Q: A tryptophan sits in a loop at the edge of this binding site. What protein is it in?

A: The target is an Arabidopsis pentatricopeptide repeat protein, paired with an 80-residue minibinder. All structures and binding effects here come from computation, and none from measurement.

Q: The target sequence is: MFQLYEVVRREIWYRPDMFFYRDMLMMLARNKKVDETKKVWEDLKKEEVLFDQHTFGDLVRGFLDNELPLEAMRLYGEMRESPDRPLSLPFRVILKGLVPYPELREKVKDDFLELFPGMIVYDPPEDICEDSDEEARTDSDLE

The starting binder is: SPERMQRRLSSFLLAIMEILAGLSESDANKVTKVGIKALDELIAELRKARDSGDDDDEIERRAARILRRFLRKVKRVLAQ

A model of the two together, with the target as the first chain:
């Protein structure tokens, strides 16, 4: 897998952009390639690539939907350390993906309410936890 | 253009890597060898296109031809 990436990276004119790293991280999440995700993140840092807050939200949600909550929370940490201003929509996308992980959801909910006072986060009914929500209806354009 | 060349190489790389991610270790090793050759061919074609100033449509046609050949080789390798 990374042998191919290294072949391409030899090209001095080739400089991967944010869209490449977004798509690679989503592919790695779908295939549960945790160690590879860590390697790609280190390369992304060396290239000084920055994700916007919407892209962070989609990435964290992608890892949650692929049952990788520890990696998702690591990416959430990177989102919080980003120089970009926080946006409410990415948080709502993440919170919907955290329904199966109530302890983690409470941490992100606390952050959200601190950043956006007066906004409301409803706790899901227990019967919703059975994967009945195929899309985030409030914030999802993904189907 | 330089942006089209980069986008084409990125897309080709990601397509191959996702195929590998779905394979057994043995099959992934076989496909990796085919994939490296296909990437080297694409890189060579992109260098030629840069040097001759080919338009973006020609770049896309050459990349598509290489991808189709790669996919046929993968089918043969995995049918063995």
């Amino acid at each position: 897998m990374f042998q191919l990436y290294e072949v391409v990276r030899r090209e001095i004119w080739y400089r991967p952009d944010m869209f490449f790293y977004r798509d690679m991280l989503m592919m790695l999440a779908r295939n549960k390639k945790v160690d590879e995700t860590k390697k790609v993140w280190e390369d992304l840092k060396k290239e000084e690539v920055l994700f916007d807050q919407h892209t962070f939200g989609d990435l964290v949600r992608g890892f949650l939907d692929n049952e990788l909550p520890l990696e998702a929370m690591r990416l959430y940490g990177e989102m919080r350390e980003s120089p970009d201003r926080p946006l409410s929509l990415p948080f709502r996308v993440i919170l919907k993906g955290l329904v199966p992980y109530p302890e983690l959801r409470e941490k992100v909910k606390d952050d959200f309410l601190e950043l956006f006072p007066g906004m409301i986060v409803y706790d899901p009914p227990e019967d919703i936890c059975e994967d009945s929500d195929e899309e985030a209806r409030t914030d999802s354009d993904l189907e | 253009s330089p942006e089209r060349m980069q986008r084409r190489l990125s897309s080709f790389l990601l397509a191959i890597m996702e195929i590998l991610a779905g394979l057994s270790e043995s099959d992934a090793n076989k496909v990796t060898k085919v994939g490296i050759k296909a990437l080297d061919e694409l890189i060579a074609e992109l260098r030629k296109a840069r040097d001759s100033g080919d338009d973006d449509d020609e770049i896309e046609r050459r990349a598509a031809r290489i991808l189709r050949r790669f996919l046929r080789k993968v089918k043969r390798v995995l049918a063995q």

How do they meet?

A: Binder helix 1 runs from that tryptophan, the target's Trp13, across its Phe20 and Met24 to Arg30. Helix 2 covers the target's Leu4, Val7 and Glu11. Each variant is compared with the parent, the best binder so far.

Q: What comes of mutating the binder's Leu14 to Phe, Met17 to Ile, Gly22 to Leu and Ile36 to Glu?

A: Predicted affinity falls sharply. In helix 1, Phe14 keeps its partners and Leu22 finds none, while Ile17 trades the target's Tyr5 for Met27. Glu36, in helix 2, loses target Val7 and puts charge beside hydrophobic Leu4, a plausible cost.

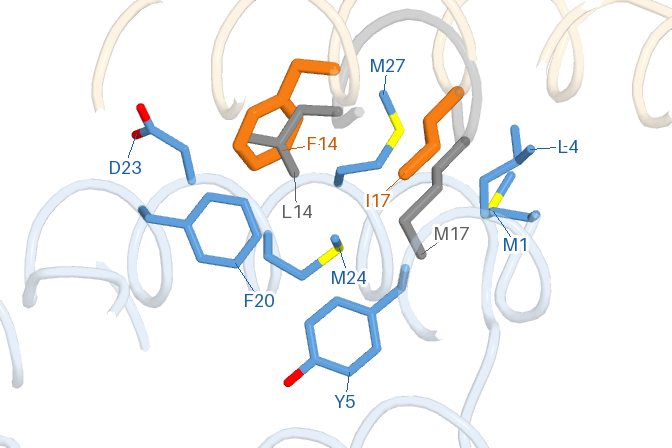
Met17 to Ile and Leu14 to Phe near target Tyr5, Phe20 and Met24, with old side chains gray, new ones orange and target residues blue. The close-ups each come from a single predicted structure, whose polar contacts are dashed; a bond that most other predictions lack is treated as absent in the text.

Q: And Met17 to Tyr with Ile36 to Asn?

A: Predicted binding is reduced. Tyr17 touches more of the target and hydrogen-bonds to its backbone, but polar Asn36 loses target Val7, and the binder's Leu20 leaves target Leu4. Those hydrophobic losses may outweigh the gains.

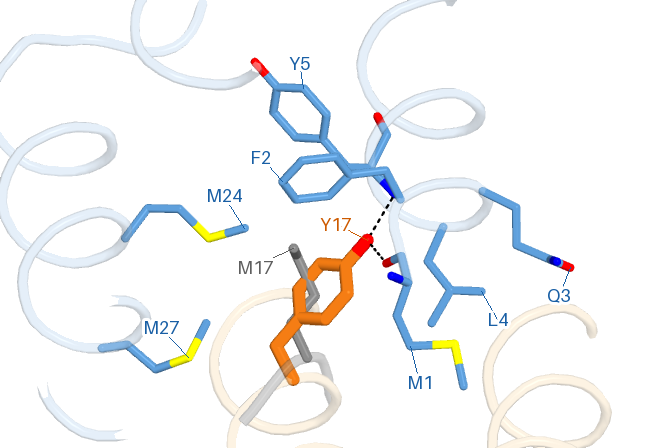
Met17 to Tyr beside target Met1, Phe2 and Tyr5.

Q: What about Gln6 to Leu and Leu13 to His?

A: The pair is predicted to be very harmful. Leu6 cannot make glutamine's hydrogen bond to the target's Arg15 backbone. His13, central in helix 1, bonds to target Tyr14 but loses Leu4 and Phe20, suggesting a poor fit for a polar ring.

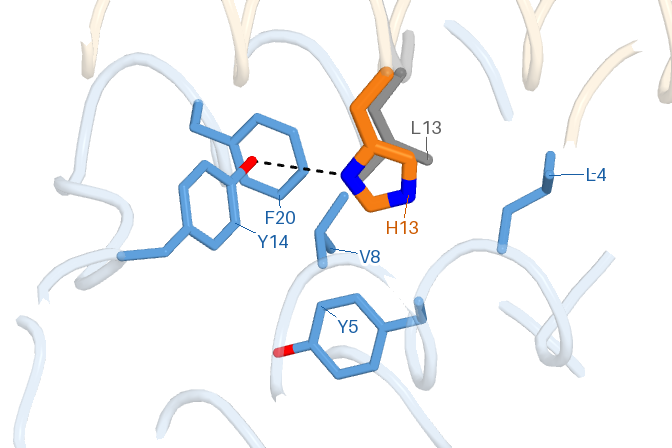
Leu13 to His among target Leu4, Tyr14 and Phe20.

Q: Gln6 to Lys, Glu18 to Met, Asp40 to Arg and Arg47 to Lys?

A: Predicted binding is essentially unchanged. Lys6 loses the backbone bond, Met18 loses the salt bridge to target Arg30, and Arg40 approaches the target's like-charged Arg10. Lys47 still pairs with target Glu11. These contacts don't explain the tolerance.

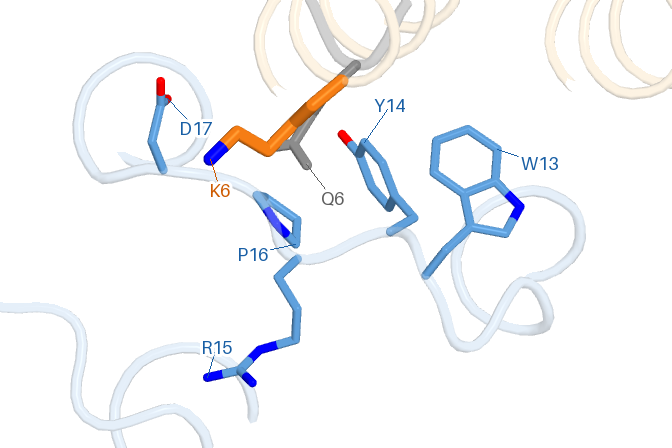
Gln6 to Lys near target Tyr14 and Arg15.

Q: How about Leu9 to Ser, Glu18 to Ala, Ala21 to Arg and Thr32 to Tyr?

A: This variant comes out far behind in the prediction, with no reliable placement on the target. Leu9 normally nestles against target Val8, Trp13 and Tyr14, which small, polar serine probably covers poorly. Any of the mutations could contribute.

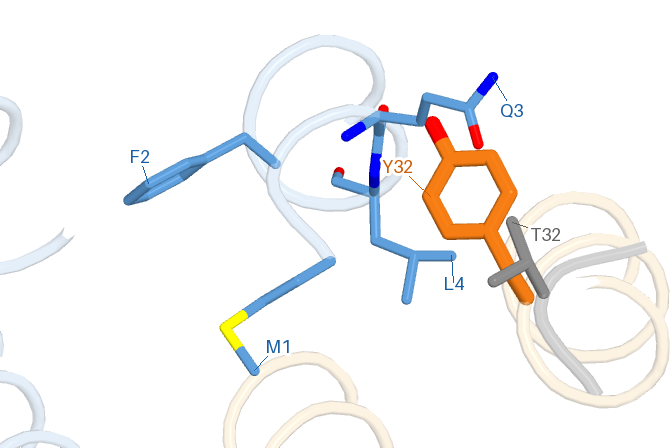
Thr32 to Tyr, laid onto the parent's pose, near target Met1, Gln3 and Leu4.

Q: Leu13 to Tyr, Leu14 to Lys, Leu39 to Phe and Asp40 to Lys?

A: Predicted affinity falls steeply, and the binding mode is uncertain. The parent's leucines cover the target's Leu4, Val8, Phe20 and Met24. Bulky rings and a charge may disrupt that hydrophobic fit.

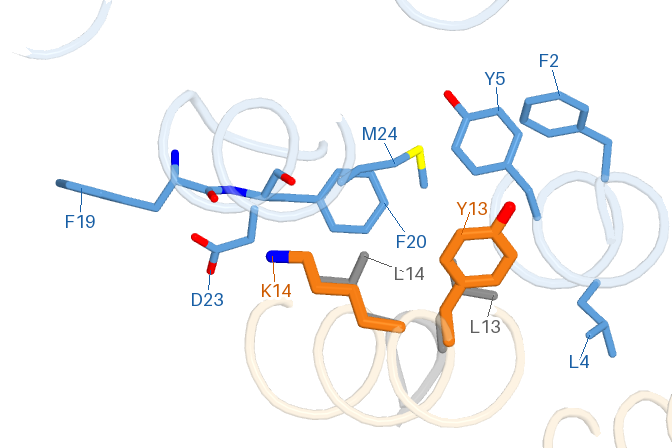
Leu13 to Tyr and Leu14 to Lys, laid onto the parent's pose, near target Leu4, Phe20 and Met24.

Q: What do Leu9 to Ile and Ala21 to Val do?

A: They are predicted to be harmful. Ile9 keeps its partners, and Val21 adds target Met1, Met27 and Lys33, though the binder's Leu46 leaves target Trp13. Both newcomers branch near the backbone, which might strain helix 1.

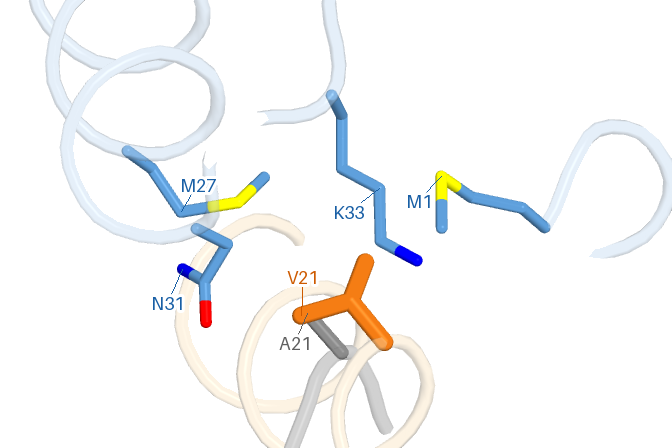
Ala21 to Val among target Met1, Met27, Asn31 and Lys33.

Q: And Ser10 to Glu, Leu39 to Ile, Arg47 to Gln and Arg50 to Ile?

A: Together they look harmless in the prediction. Glu10 keeps serine's hydrogen bond to target Tyr14, despite nearing acidic Asp17. In helix 2, Ile39 loses target Val8, and neither Gln47 nor Ile50 holds a contact. The salt bridge to target Glu11 seems dispensable here.

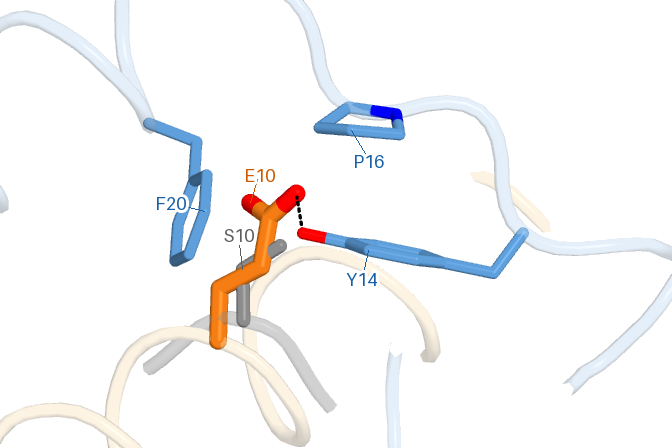
Ser10 to Glu beside target Tyr14 and Phe20.

Q: Leu20 to Phe with Leu39 to Asp?

A: Predicted binding is reduced. Phe20 adds target Met1, but Asp39 loses Leu4 and leaves a charge against the target's Val8, which offers nothing to offset it.

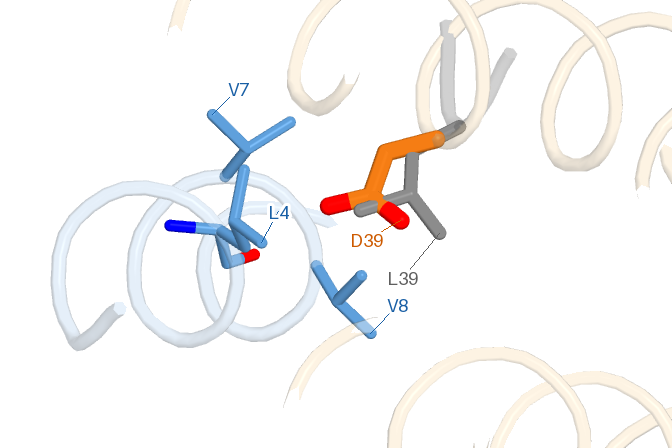
Leu39 to Asp near target Leu4, Val7 and Val8.

Q: What about Leu13 to Ile, Leu14 to Phe, Leu39 to Ile and Arg50 to Asn?

A: The prediction puts this variant behind. Ile13 gains target Tyr14 but loses Leu4 and Tyr5, while Phe14 exchanges target Phe20 for Met27. Ile39 keeps its partners, and Asn50 has none. Shape appears to matter even among hydrophobic residues.

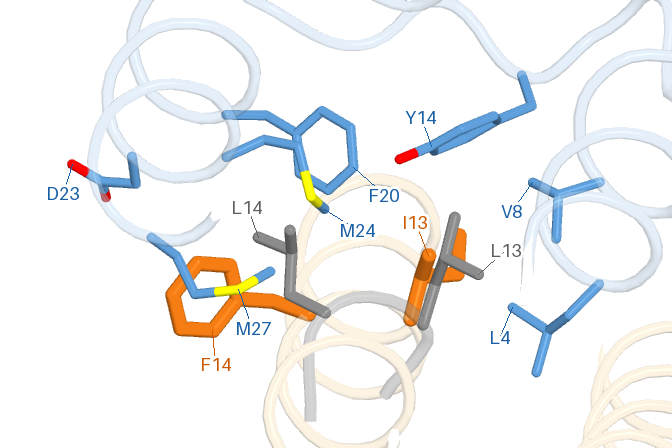
Leu13 to Ile and Leu14 to Phe near target Leu4, Phe20 and Met27.

Q: And Leu14 to Ile with Leu20 to Ile?

A: Predicted binding is improved, and this becomes the parent. Ile14 retains target Phe20, Asp23 and Met24 and adds Met27. Ile20 moves from target Leu4 to Met1. The binder's Leu13 now reaches target Met24, and its Thr32 bonds to the target's Met1 backbone, suggesting a snugger fit overall.

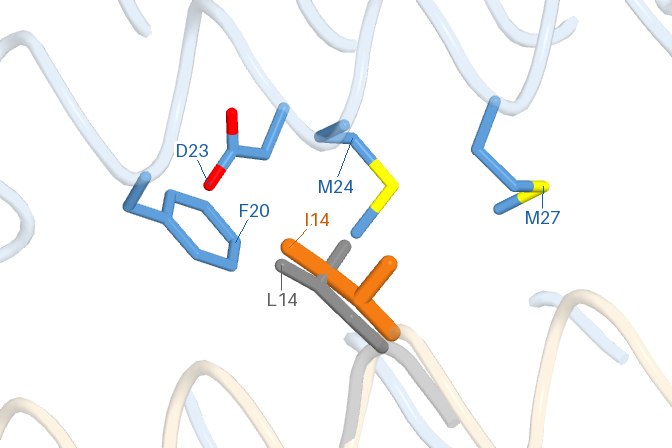
Leu14 to Ile against target Phe20, Asp23, Met24 and Met27.

Q: How do Met5 to Leu and Ser10 to Arg fare?

A: Predicted affinity holds about level, so the parent stays. Leu5, early in helix 1, keeps target Trp13. Arg10 swaps the bond to target Tyr14 for a salt bridge with Asp23, but nears positive Arg22. The effects may cancel.

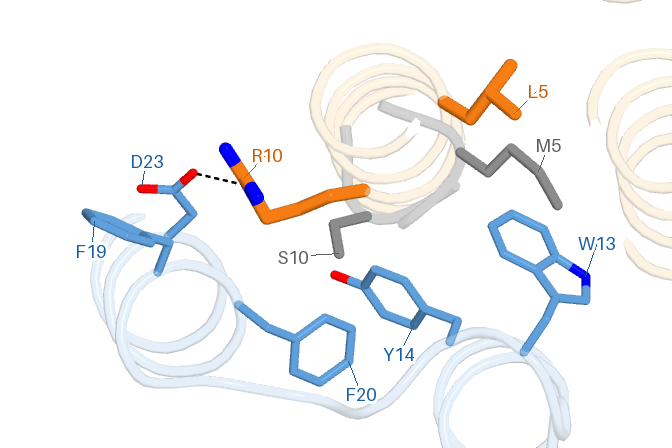
Ser10 to Arg and Met5 to Leu near target Trp13, Tyr14 and Asp23.

Q: Glu18 to Gln and Ile43 to Val?

A: Predicted binding is greatly reduced. Neutral Gln18 hydrogen-bonds to target Arg30 and Asn31 but forms no salt bridge. Val43, in helix 2, still touches target Glu11, while binder Thr32 loses its backbone bond. So large a drop is hard to explain from these changes.

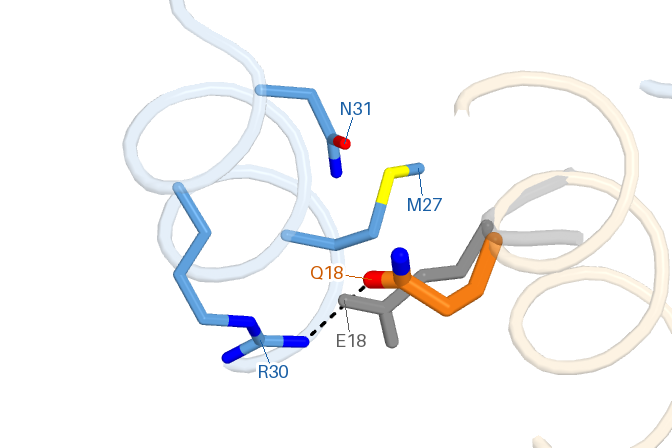
Glu18 to Gln beside target Met27, Arg30 and Asn31.

Q: What if Glu18 to Gln comes with Ile14 to Leu?

A: That is predicted to be harmful. Gln18 only grazes target Met27 and Arg30. Leu14 loses Met27, and binder Leu13 leaves target Met24, undoing packing that arrived with the isoleucines.

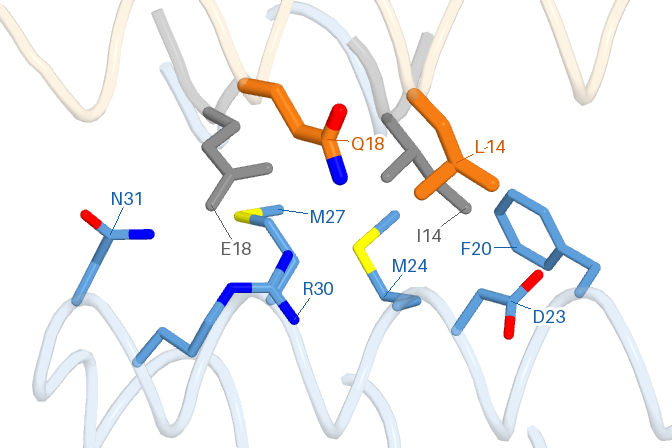
Ile14 to Leu and Glu18 to Gln near target Met24, Met27 and Arg30.

Q: And Ile14 to Leu with Glu18 to Phe?

A: Predicted affinity falls. Leu14 loses target Met24 and Met27, and Phe18 cannot replace glutamate's polar bonds to target Arg30 and Asn31. Binder Met17 also slips off target Leu4 and Tyr5.

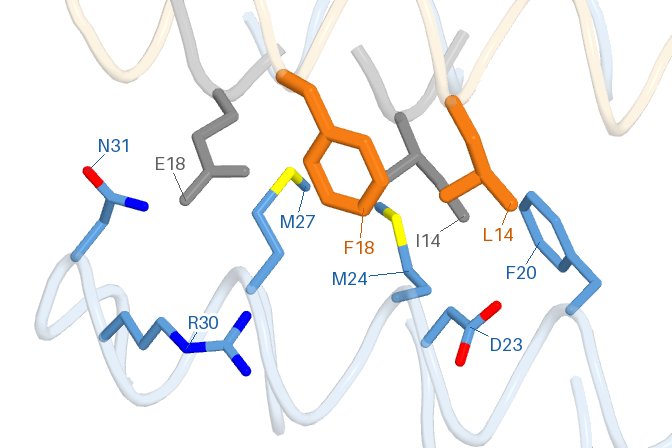
Ile14 to Leu and Glu18 to Phe near target Met24, Met27 and Arg30.

Q: Leu13 to Ile with Leu39 to Ser?

A: The variant comes out behind in the prediction. Ile13 loses target Tyr5, Phe20 and Met24, while little Ser39 loses Val8 and merely brushes Leu4. Both helices seem to cover the hydrophobic patch less well.

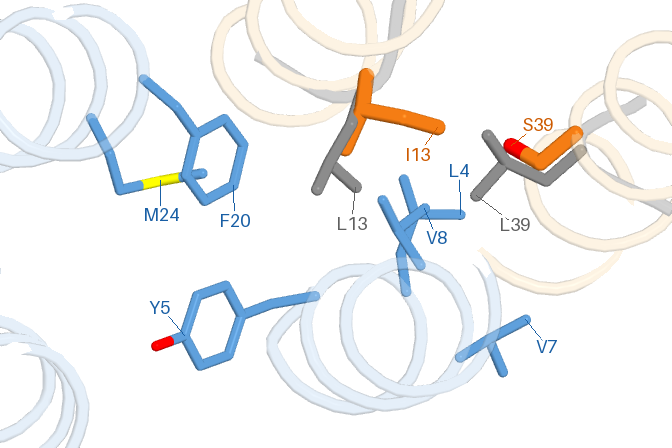
Leu13 to Ile and Leu39 to Ser around target Leu4, Val8 and Phe20.

Q: What about Gln6 to Ile, Met17 to Leu, Thr32 to Trp and Arg47 to Tyr?

A: Predicted binding is reduced. Long, flexible Met17 spans target Met1, Phe2, Leu4, Tyr5, Met24 and Met27, whereas Leu17 reaches only Leu4 and Met24. Ile6 and Trp32 forfeit bonds to the target backbone. Tyr47's hydrogen bonds to target Glu11 and Trp13 apparently don't compensate.

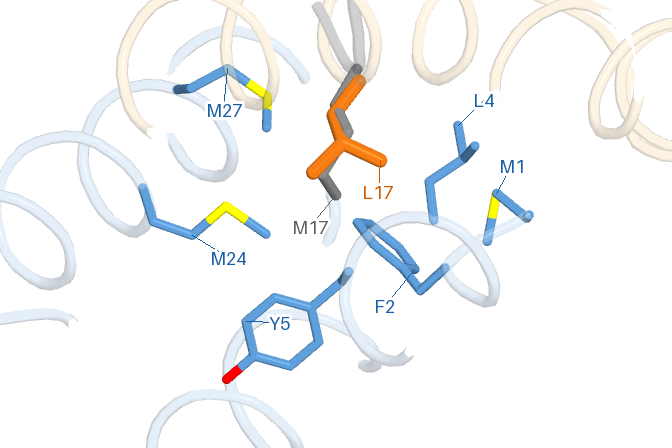
Met17 to Leu among target Met1, Leu4, Tyr5 and Met24.

Q: And Met5 to Leu, Glu18 to Asp, Ile36 to Leu and Asp40 to Glu?

A: Predicted affinity rises, and all are carried forward. Leu5 keeps target Trp13, and shorter Asp18 preserves the bonds to Arg30 and Asn31. Leu36 trades target Val7 for Gln3, while Glu40 has no lasting contact. Binder Leu39 picks up target Val7, and binder Arg50 settles against Trp13. Helix 2 may sit better, though no single mutation can be credited.

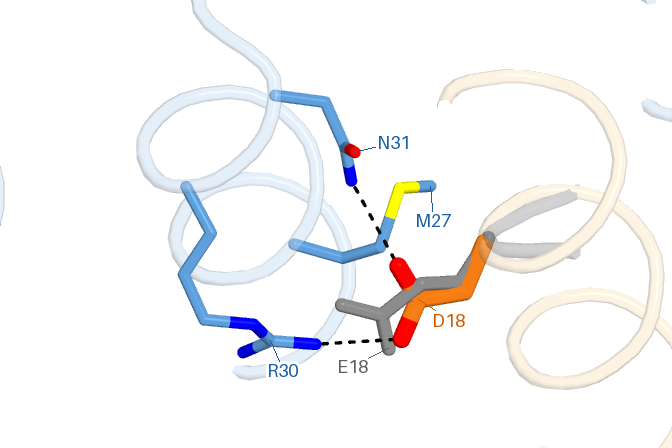
Glu18 to Asp beside target Met27, Arg30 and Asn31.

Q: Which design is best overall?

A: That one, far ahead of the start in predicted binding, with a confidently modelled interface: SPERLQRRLSSFLIAIMDIIAGLSESDANKVTKVGLKALEELIAELRKARDSGDDDDEIERRAARILRRFLRKVKRVLAQ

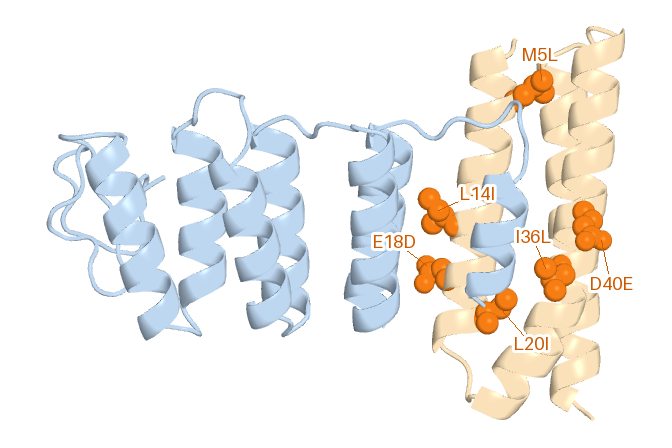
The whole final complex, target pale blue and binder pale orange, with side chains that differ from the start as orange spheres.

Q: What does this target want from a binder?

A: The predictions favor aliphatic side chains of the right shape over the target's Leu4, Tyr5, Val8, Phe20, Met24 and Met27. On helix 1, that means Leu13, Ile14 and Met17, flanked by Leu9 at target Trp13 and Ile20 at target Met1. On helix 2, it means leucine or isoleucine at 36 and 39.

At the rim, the best design pairs an acid at 18 with target Arg30 and bonds Gln6 and Thr32 to the target backbone. Binder positions 10 and 47 appear more forgiving. Because mutations come in groups, individual blame is uncertain, but the predictions argue against polar or charged residues at 13, 36 and 39, rings at 13 and 14, and replacing Leu13 or Met17 even with another hydrophobic residue.